# Reading the interface between a nanobody and a HEAT repeat protein

The target is a HEAT repeat domain-containing protein from Eubacterium sp. AF19-12LB, and the sequence used here may be just one domain of it.

Target sequence: MKHEKVEFTKINIYAVLYNLGRKEYFDNLVSMLNSKKYQNRNSVVNSLNDIANEDNKDMIINLLLEHKKKETAMSVIYTINDVIKEIEEMDDDDEESDE

The binder is a nanobody (VHH) of 120 residues.

Starting design: EVQLAESGGGLVEPGGSLRLSCAASGRIDGIILMGWGRQAPGKQRELVATIVDDGMKIYVDSVKGRFTISRDNAKNTVYLQMNSLKPEDTAVYYCNAARLLGYSSYELSWGQGTQVTVSS

Modelled complex:
Amino acid sequence: MKHEKVEFTKINIYAVLYNLGRKEYFDNLVSMLNSKKYQNRNSVVNSLNDIANEDNKDMIINLLLEHKKKETAMSVIYTINDVIKEIEEMDDDDEESDE
Amino acid sequence: EVQLAESGGGLVEPGGSLRLSCAASGRIDGIILMGWGRQAPGKQRELVATIVDDGMKIYVDSVKGRFTISRDNAKNTVYLQMNSLKPEDTAVYYCNAARLLGYSSYELSWGQGTQVTVSS
Repeated sequence: MKHEKVEFTKINIYAVLYNLGRKEYFDNLVSMLNSKKYQNRNSVVNSLNDIANEDNKDMIINLLLEHKKKETAMSVIYTINDVIKEIEEMDDDDEESDE
Repeated sequence: EVQLAESGGGLVEPGGSLRLSCAASGRIDGIILMGWGRQAPGKQRELVATIVDDGMKIYVDSVKGRFTISRDNAKNTVYLQMNSLKPEDTAVYYCNAARLLGYSSYELSWGQGTQVTVSS
């Protein structure tokens, strides 16, 4: 099935499996950035935000910056910028040093 | 939300078999996978088996060839057939389900658990 609904389902399955501890599905999720439909590429970018944590955030940011160089859909580019900003801000809520 | 009800646990001798069942109810539209995790005393929960909505099955290596996951879509029920049970399979077994909520959003639910004890 080449329908974009099938690809959305796969993207979310890979994200769920990653969050459940099956880290080997990270590469499957990232591979969906090759989707011909910009809506699916947006879904991948948002799913990378969902799985982001202190252990993987630098890797995710680097992947997104590399993909942005070849991305042609402006909605995806804006989503990448927003997601990178959100991931970078994960540490800014550490109140120990600010209070 | 998804409500999950497990059954089928019990006490069995090494080499024996058990069949676990998990019925999903409530907000079951959009379930994209169901599966089983287990937690032995003093250990972290580990995934055991997952069945995806396209029928793909995923197992942890320690149970491959001994456990089989299956799903009855009409009943929204997932099963775990456990054969050749070993003492190291002793754990509380938890059913799980992931329900797609939107574009890149899902809800993960867990059941209450059912005890499986493999002992002479």

The site is mostly helical. The target offers the hydrophobic side chains of F8, I13, V16, L17 and L20, alongside polar ones such as N12, N19, S43, N46 and D50. Numbering runs sequentially along each chain and follows no antibody scheme.

All structures and outcomes here come from computation, and none has been measured. Each mutant is built on the best design so far, called the reference, and compared with it. Changes are always in the binder.

## The CDR2 edge

The first mutant combines D53S and M56K in CDR2. D53 only grazes the target's T9 and I13, and M56 has no consistent contact. Predicted binding is stronger, and this mutant becomes the reference. S53 keeps the same light touch, while K56 just reaches target Y25. The pair makes the binder more positive, which may suit a target that is acidic overall, but neither change can be credited alone.

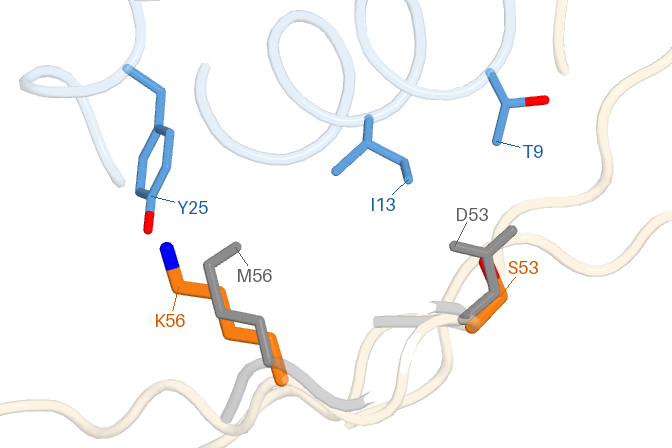
D53S and M56K near target T9, I13 and Y25, with old side chains in gray, new ones in orange and target residues in blue. The close-ups each come from a single predicted structure, whose polar contacts are dashed; the description keeps to bonds found in a majority of the models.

Next is I58F, at a CDR2 isoleucine that rests against target L17. The change is computed to be unfavorable and is dropped. F58 gives up L17 and only brushes target Y25, so the flat ring seems to fit this spot less well than the branched chain.

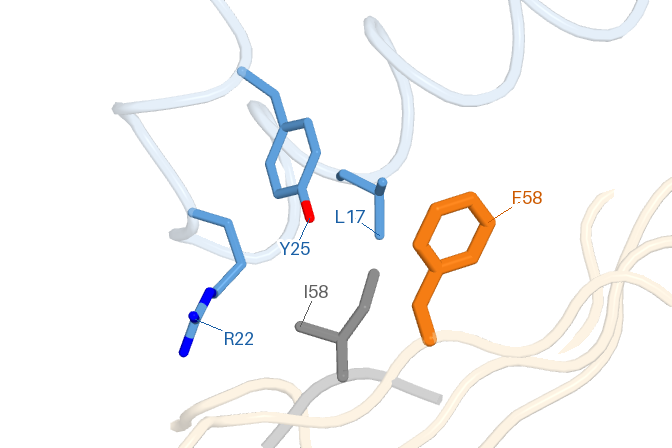
I58F with target L17, R22 and Y25.

## CDR3 and CDR1 along the helices

Y106Q and L108M come together in CDR3. Y106 lies against target V16 and D50 and hydrogen bonds to N19 and D50, while L108 touches target L20. Predicted binding is about the same, so the reference stays. Q106 keeps V16 and hydrogen bonds to target N12 instead, M108 still meets L20, and binder S104 gains contact with target S43. The new interactions may make up for the lost ones.

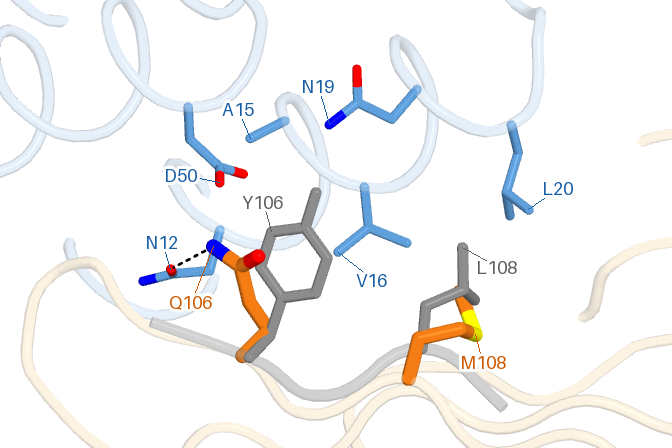
Y106Q and L108M among target N12, A15, V16, N19, L20 and D50.

I32D alters a CDR1 residue nestled against the target's T9, N12 and I13. Predicted binding is much weaker, and the mutant is discarded. The binder can no longer be placed reliably on the target. A likely cause is that aspartate removes hydrophobic packing and puts a charge where water has poor access.

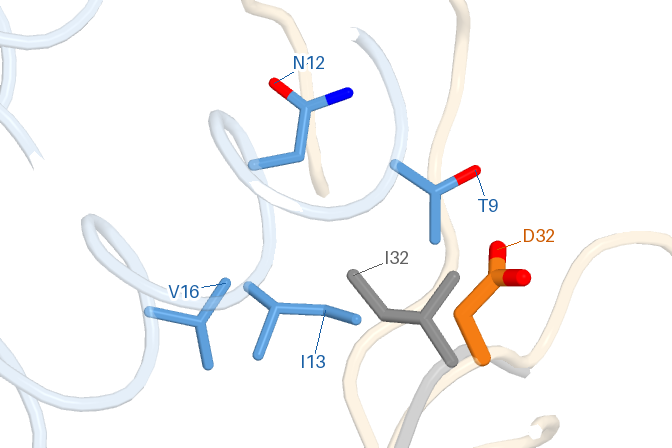
I32D beside target T9, N12, I13 and V16.

The following mutant pairs L33I in CDR1 with Y103M in CDR3. L33 covers target V16 and L17, and Y103 leans on target F8 while its backbone hydrogen bonds to N12. The pair is computed to be roughly neutral and is not kept. I33 holds its neighbors and adds target I13. M103 keeps F8, with backbone bonds to target N12 and S43, which suggests that an aromatic ring is not essential there.

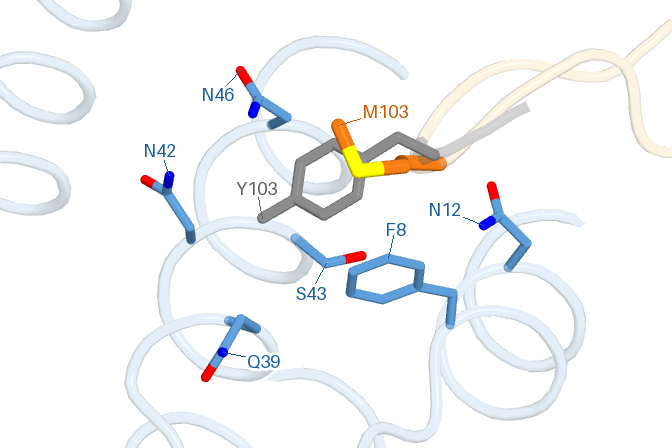
Y103M with target F8, N12, Q39, N42, S43 and N46.

## CDR2 near target R22 and I13

Y59W changes a CDR2 residue whose backbone hydrogen bonds to R22, in a loop of the target. Predicted binding hardly moves, and tyrosine stays. W59 makes the same bond, as one might expect when the main chain does the work.

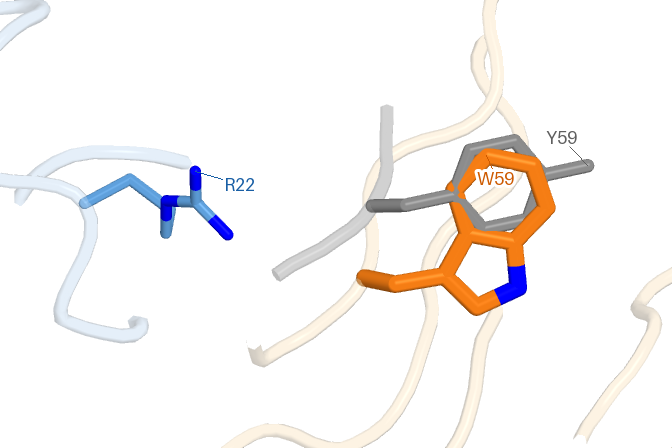
Y59W next to target R22.

V52D replaces a CDR2 valine that sits against target I13. This change is computed to be favorable and enters the reference. D52 still touches I13, and in CDR3, S104 gains contact with target S43 and Y106 with target A15. The aspartate shows no hydrogen bond or salt bridge to the target, so its own contacts do not explain the gain. A small adjustment in how the binder sits is one possibility.

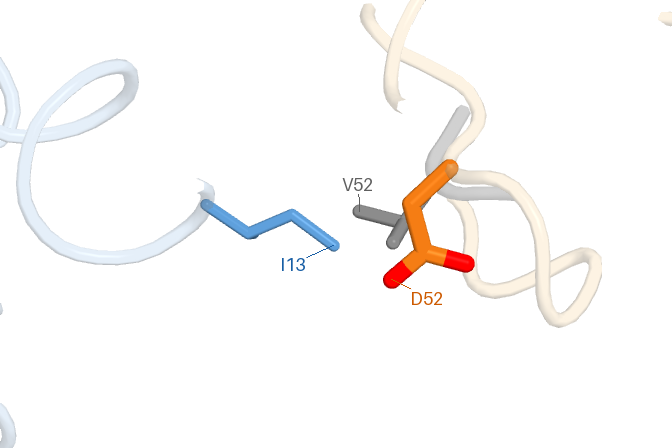
V52D against target I13.

## The middle of CDR3

Y103P comes next. In the current reference, Y103 contacts target F8 and makes a backbone hydrogen bond to target S43. The mutant has stronger predicted binding and takes over as the reference. P103 keeps F8 and bonds through its backbone to both N12 and S43. Binder S105 gains a backbone bond to target N12, although Y106 loses A15. Proline restricts the main chain, so it may hold the loop in a shape that suits these polar partners.

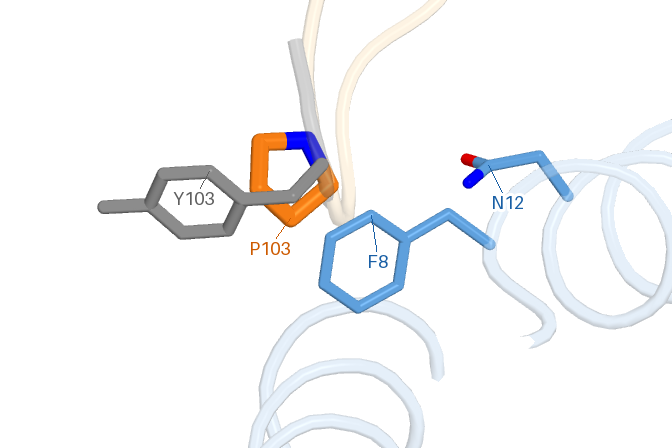
Y103P with target F8 and N12.

One residue along is S104E. The serine fits against target S43 and N46 and hydrogen bonds to the backbone of S43. The change is computed to be strongly unfavorable, and serine remains. E104 still touches both residues, but the hydrogen bond is gone, the binder shifts, and its D52 leaves target I13. Glutamate is probably too long for the space, and it cannot donate a hydrogen bond as the serine hydroxyl can.

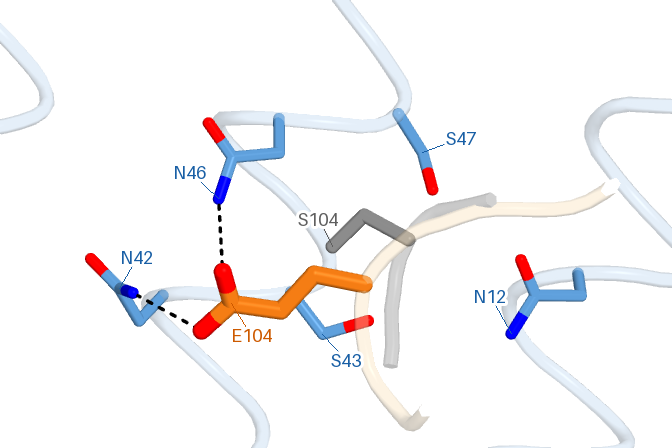
S104E among target N12, N42, S43, N46 and S47.

S105T adds a methyl group to a residue whose backbone bonds to target N12. There is no appreciable difference in predicted binding, and the reference is unchanged. T105 keeps the bond, and the methyl apparently finds nothing useful to do.

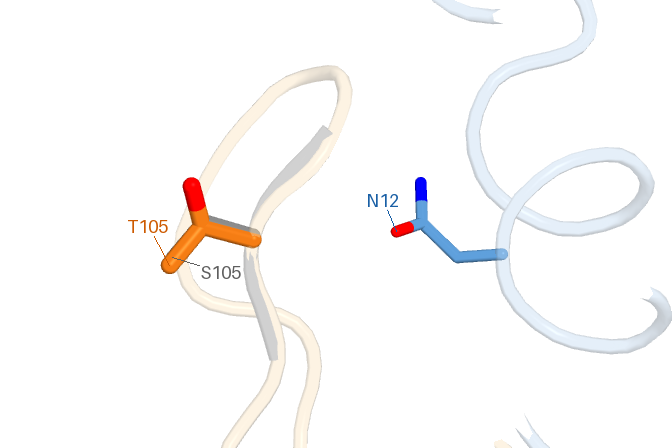
S105T beside target N12.

## Around target N12, I13 and V16

D52L returns to the CDR2 position that touches target I13. Predicted binding stays level, so aspartate is retained. L52 also contacts I13, while binder L108 gains target L20 and Y106 loses its contact with target N12. Since leucine does as well as aspartate, the earlier gain is unlikely to depend on negative charge.

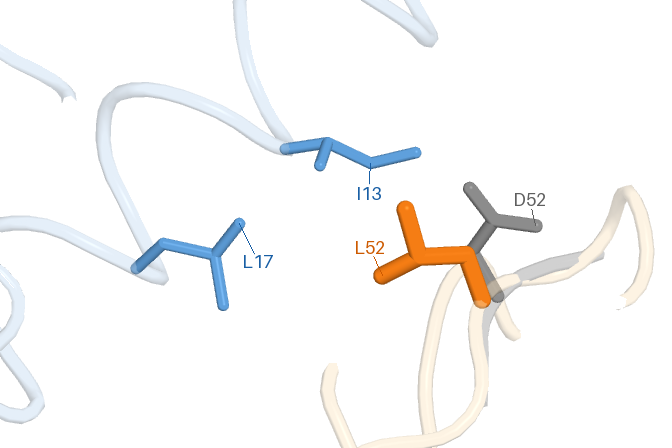
D52L with target I13 and L17.

A98Y and Y106N are made together in CDR3. A98 touches target V16, while Y106 lies against N12 and V16 and hydrogen bonds to N19 and D50. The combination is computed to be highly unfavorable and is set aside. Y98 contacts V16 and hydrogen bonds to N12, but N106 is left just skimming N12. Binder L100 and L108 pick up target F8 and V16, respectively, yet in CDR1, I32 loses T9 and N12 and L33 loses V16. The bulky Y98 may push CDR1 away, though the lost bonds at 106 could matter too.

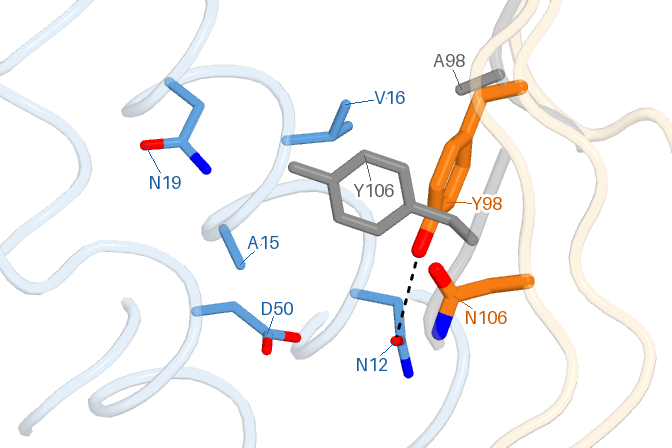
A98Y and Y106N among target N12, A15, V16, N19 and D50.

I32V with Y106M shortens the CDR1 residue against target T9, N12 and I13, and replaces the tyrosine that bonds to target N19 and D50. Predicted binding falls sharply, and neither change is kept. The model finds no dependable arrangement for the complex. Valine offers less packing surface and methionine lacks the hydroxyl, so either loss, or both, could be responsible.

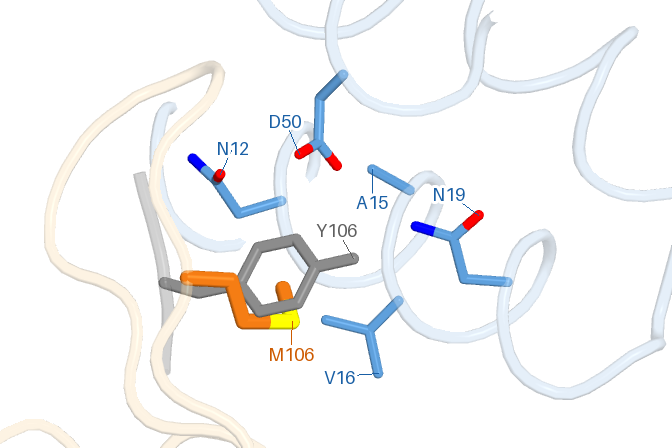
Y106M laid onto the reference pose, with target N12, A15, V16, N19 and D50.

L100N and S104G both lie in CDR3. L100 rests on target N12, and S104 contacts target S43 and N46, with its bond to the S43 backbone. Predicted binding is weaker, so the reference holds. N100 touches target F8 and hydrogen bonds to T9 and N12, and Y106 regains target A15. The backbone of G104 bonds to N12 and S43, and that of binder G102 to N12, but P103 loses its own bonds. New hydrogen bonds need not be a net gain: glycine may loosen the loop, and asparagine gives up a hydrophobic surface.

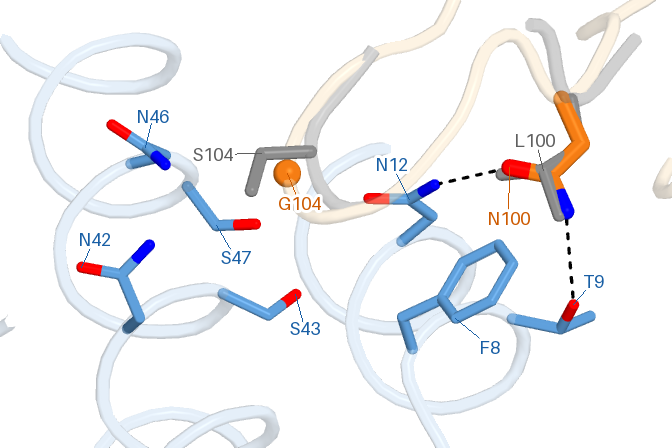
L100N and S104G with target F8, T9, N12, N42, S43, N46 and S47.

A98L, on its own, enlarges the alanine that meets target V16. It is computed to be very unfavorable, and alanine stays. No trustworthy binding geometry emerges. Leucine would normally be a good partner for valine, so the likely problem is lack of room, which also fits the mutant containing Y98.

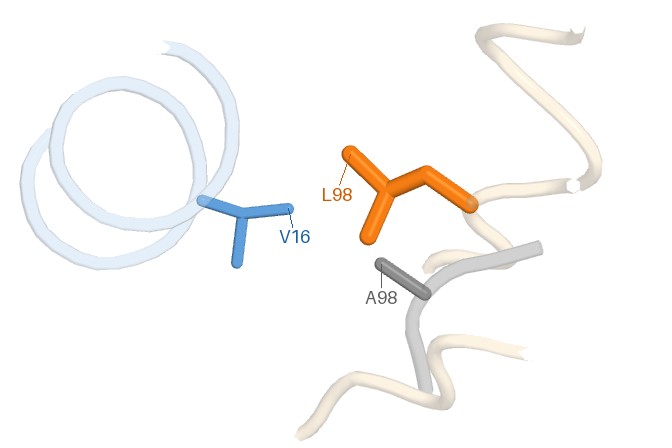
A98L facing target V16.

## CDR2 beside target L17

I58W puts a large ring in place of the isoleucine that now touches target L17 and Y25. Predicted binding is essentially unchanged, and the reference keeps isoleucine. W58 lies against target R22 instead, and binder Y59 loses its backbone bond to that arginine. Binder Y106 trades target N12 for A15, and L108 gains target L20. Tryptophan may recover at R22 what it gives up at L17, a compensation that phenylalanine did not find.

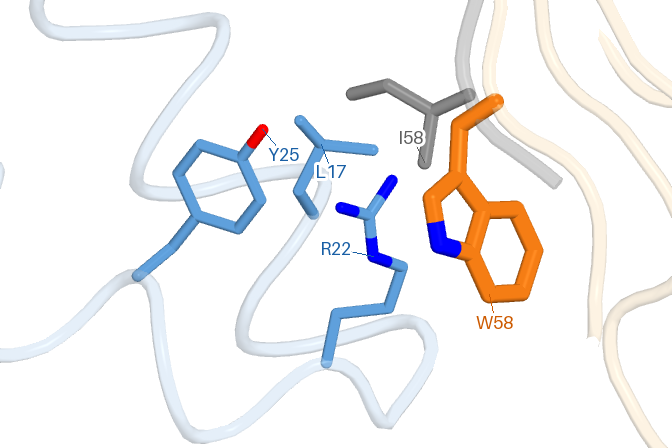
I58W with target L17, R22 and Y25.

T50S trims a CDR2 residue in only marginal contact with target L17. The change is computed to be neutral and is not adopted. S50 is just as marginal, and although binder I58 loses target Y25 and Y106 loses its contact with N12, these differences seem to cost little.

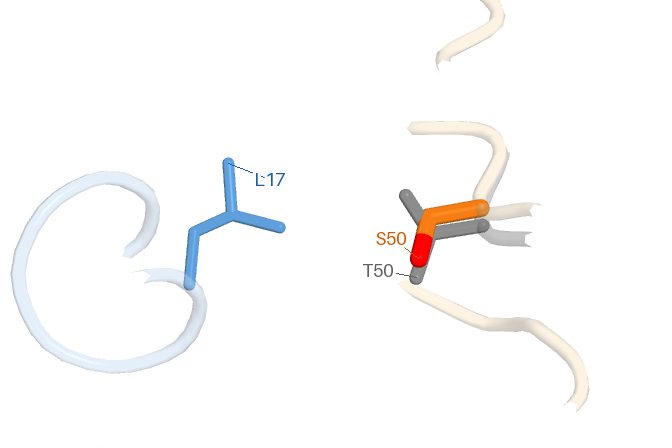
T50S near target L17.

## The CDR loops around target I13, V16 and F8

G30N and D52I combine a CDR1 position that has no regular contact with the CDR2 position against target I13. Predicted binding is comparable, and the reference stands. N30 makes no lasting contact either, and I52 keeps I13. Position 52 thus appears to accept quite different chemistries, and the contacts do not reveal why valine fared less well.

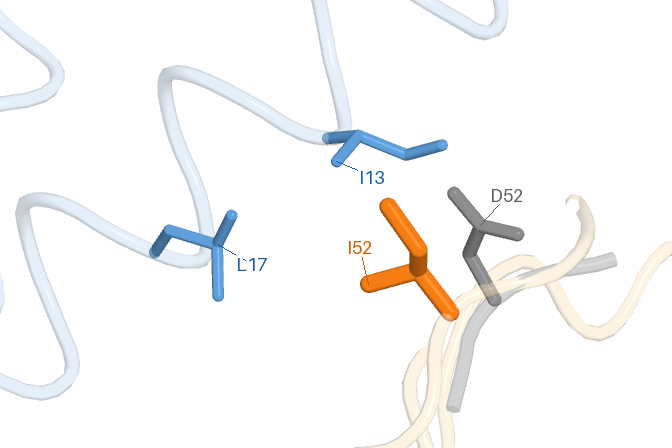
D52I with target I13 and L17.

A98W and P103N change the alanine against target V16 and the proline that touches target F8 and bonds to N12 and S43. Predicted binding is far weaker, and the mutant is not carried forward. The binder has no well-defined placement. Crowding by tryptophan would agree with the leucine result at 98, but losing proline's rigidity may contribute as well.

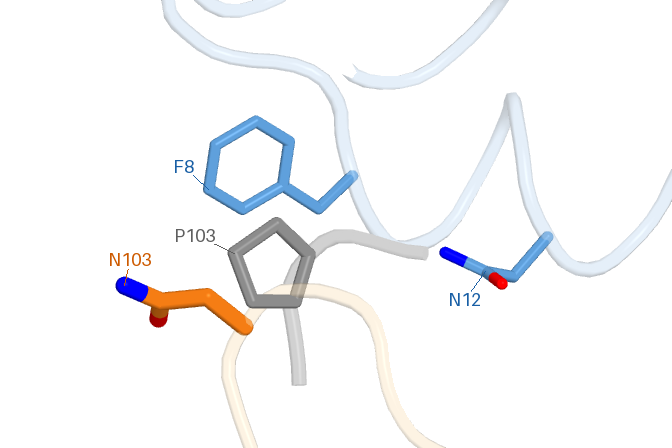
P103N laid onto the reference pose, with target F8 and N12.

## What this target wants from a binder

The best design overall carries V52D, D53S, M56K and Y103P. Its predicted binding is much stronger than that of the starting design, and its interface is modelled with confidence.

Final design: EVQLAESGGGLVEPGGSLRLSCAASGRIDGIILMGWGRQAPGKQRELVATIDSDGKKIYVDSVKGRFTISRDNAKNTVYLQMNSLKPEDTAVYYCNAARLLGPSSYELSWGQGTQVTVSS

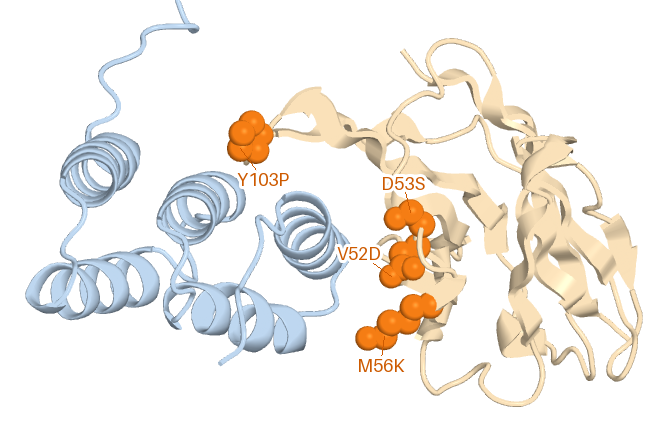
The final complex, with the target in pale blue, the binder in pale orange and the side chains that differ from the start as orange spheres.

The predictions favor close hydrophobic cover of the target's I13, V16, L17 and L20. On the binder, that means isoleucine at 32, leucine or perhaps isoleucine at 33, and a small alanine at 98. I58 covers target L17 and Y25, and the framework residues L47 and W110 meet target L20.

Across the polar part of the site, they favor a CDR3 with proline at 103 against target F8 and a small hydrogen bond donor, serine, at 104. Backbone groups at 103 and 105 engage target N12, with 103 also reaching S43. Y106 links target V16, N19 and D50, and the only replacement that held level was glutamine, tried alongside L108M.

There is more freedom at binder positions 50, 59 and 105, where conservative changes make little predicted difference, and at 52, where aspartate, leucine and isoleucine all appear to serve. S53 and K56 are favored as a pair. The predictions argue most strongly against a larger side chain at 98, aspartate at 32 and glutamate at 104, and also against phenylalanine at 58.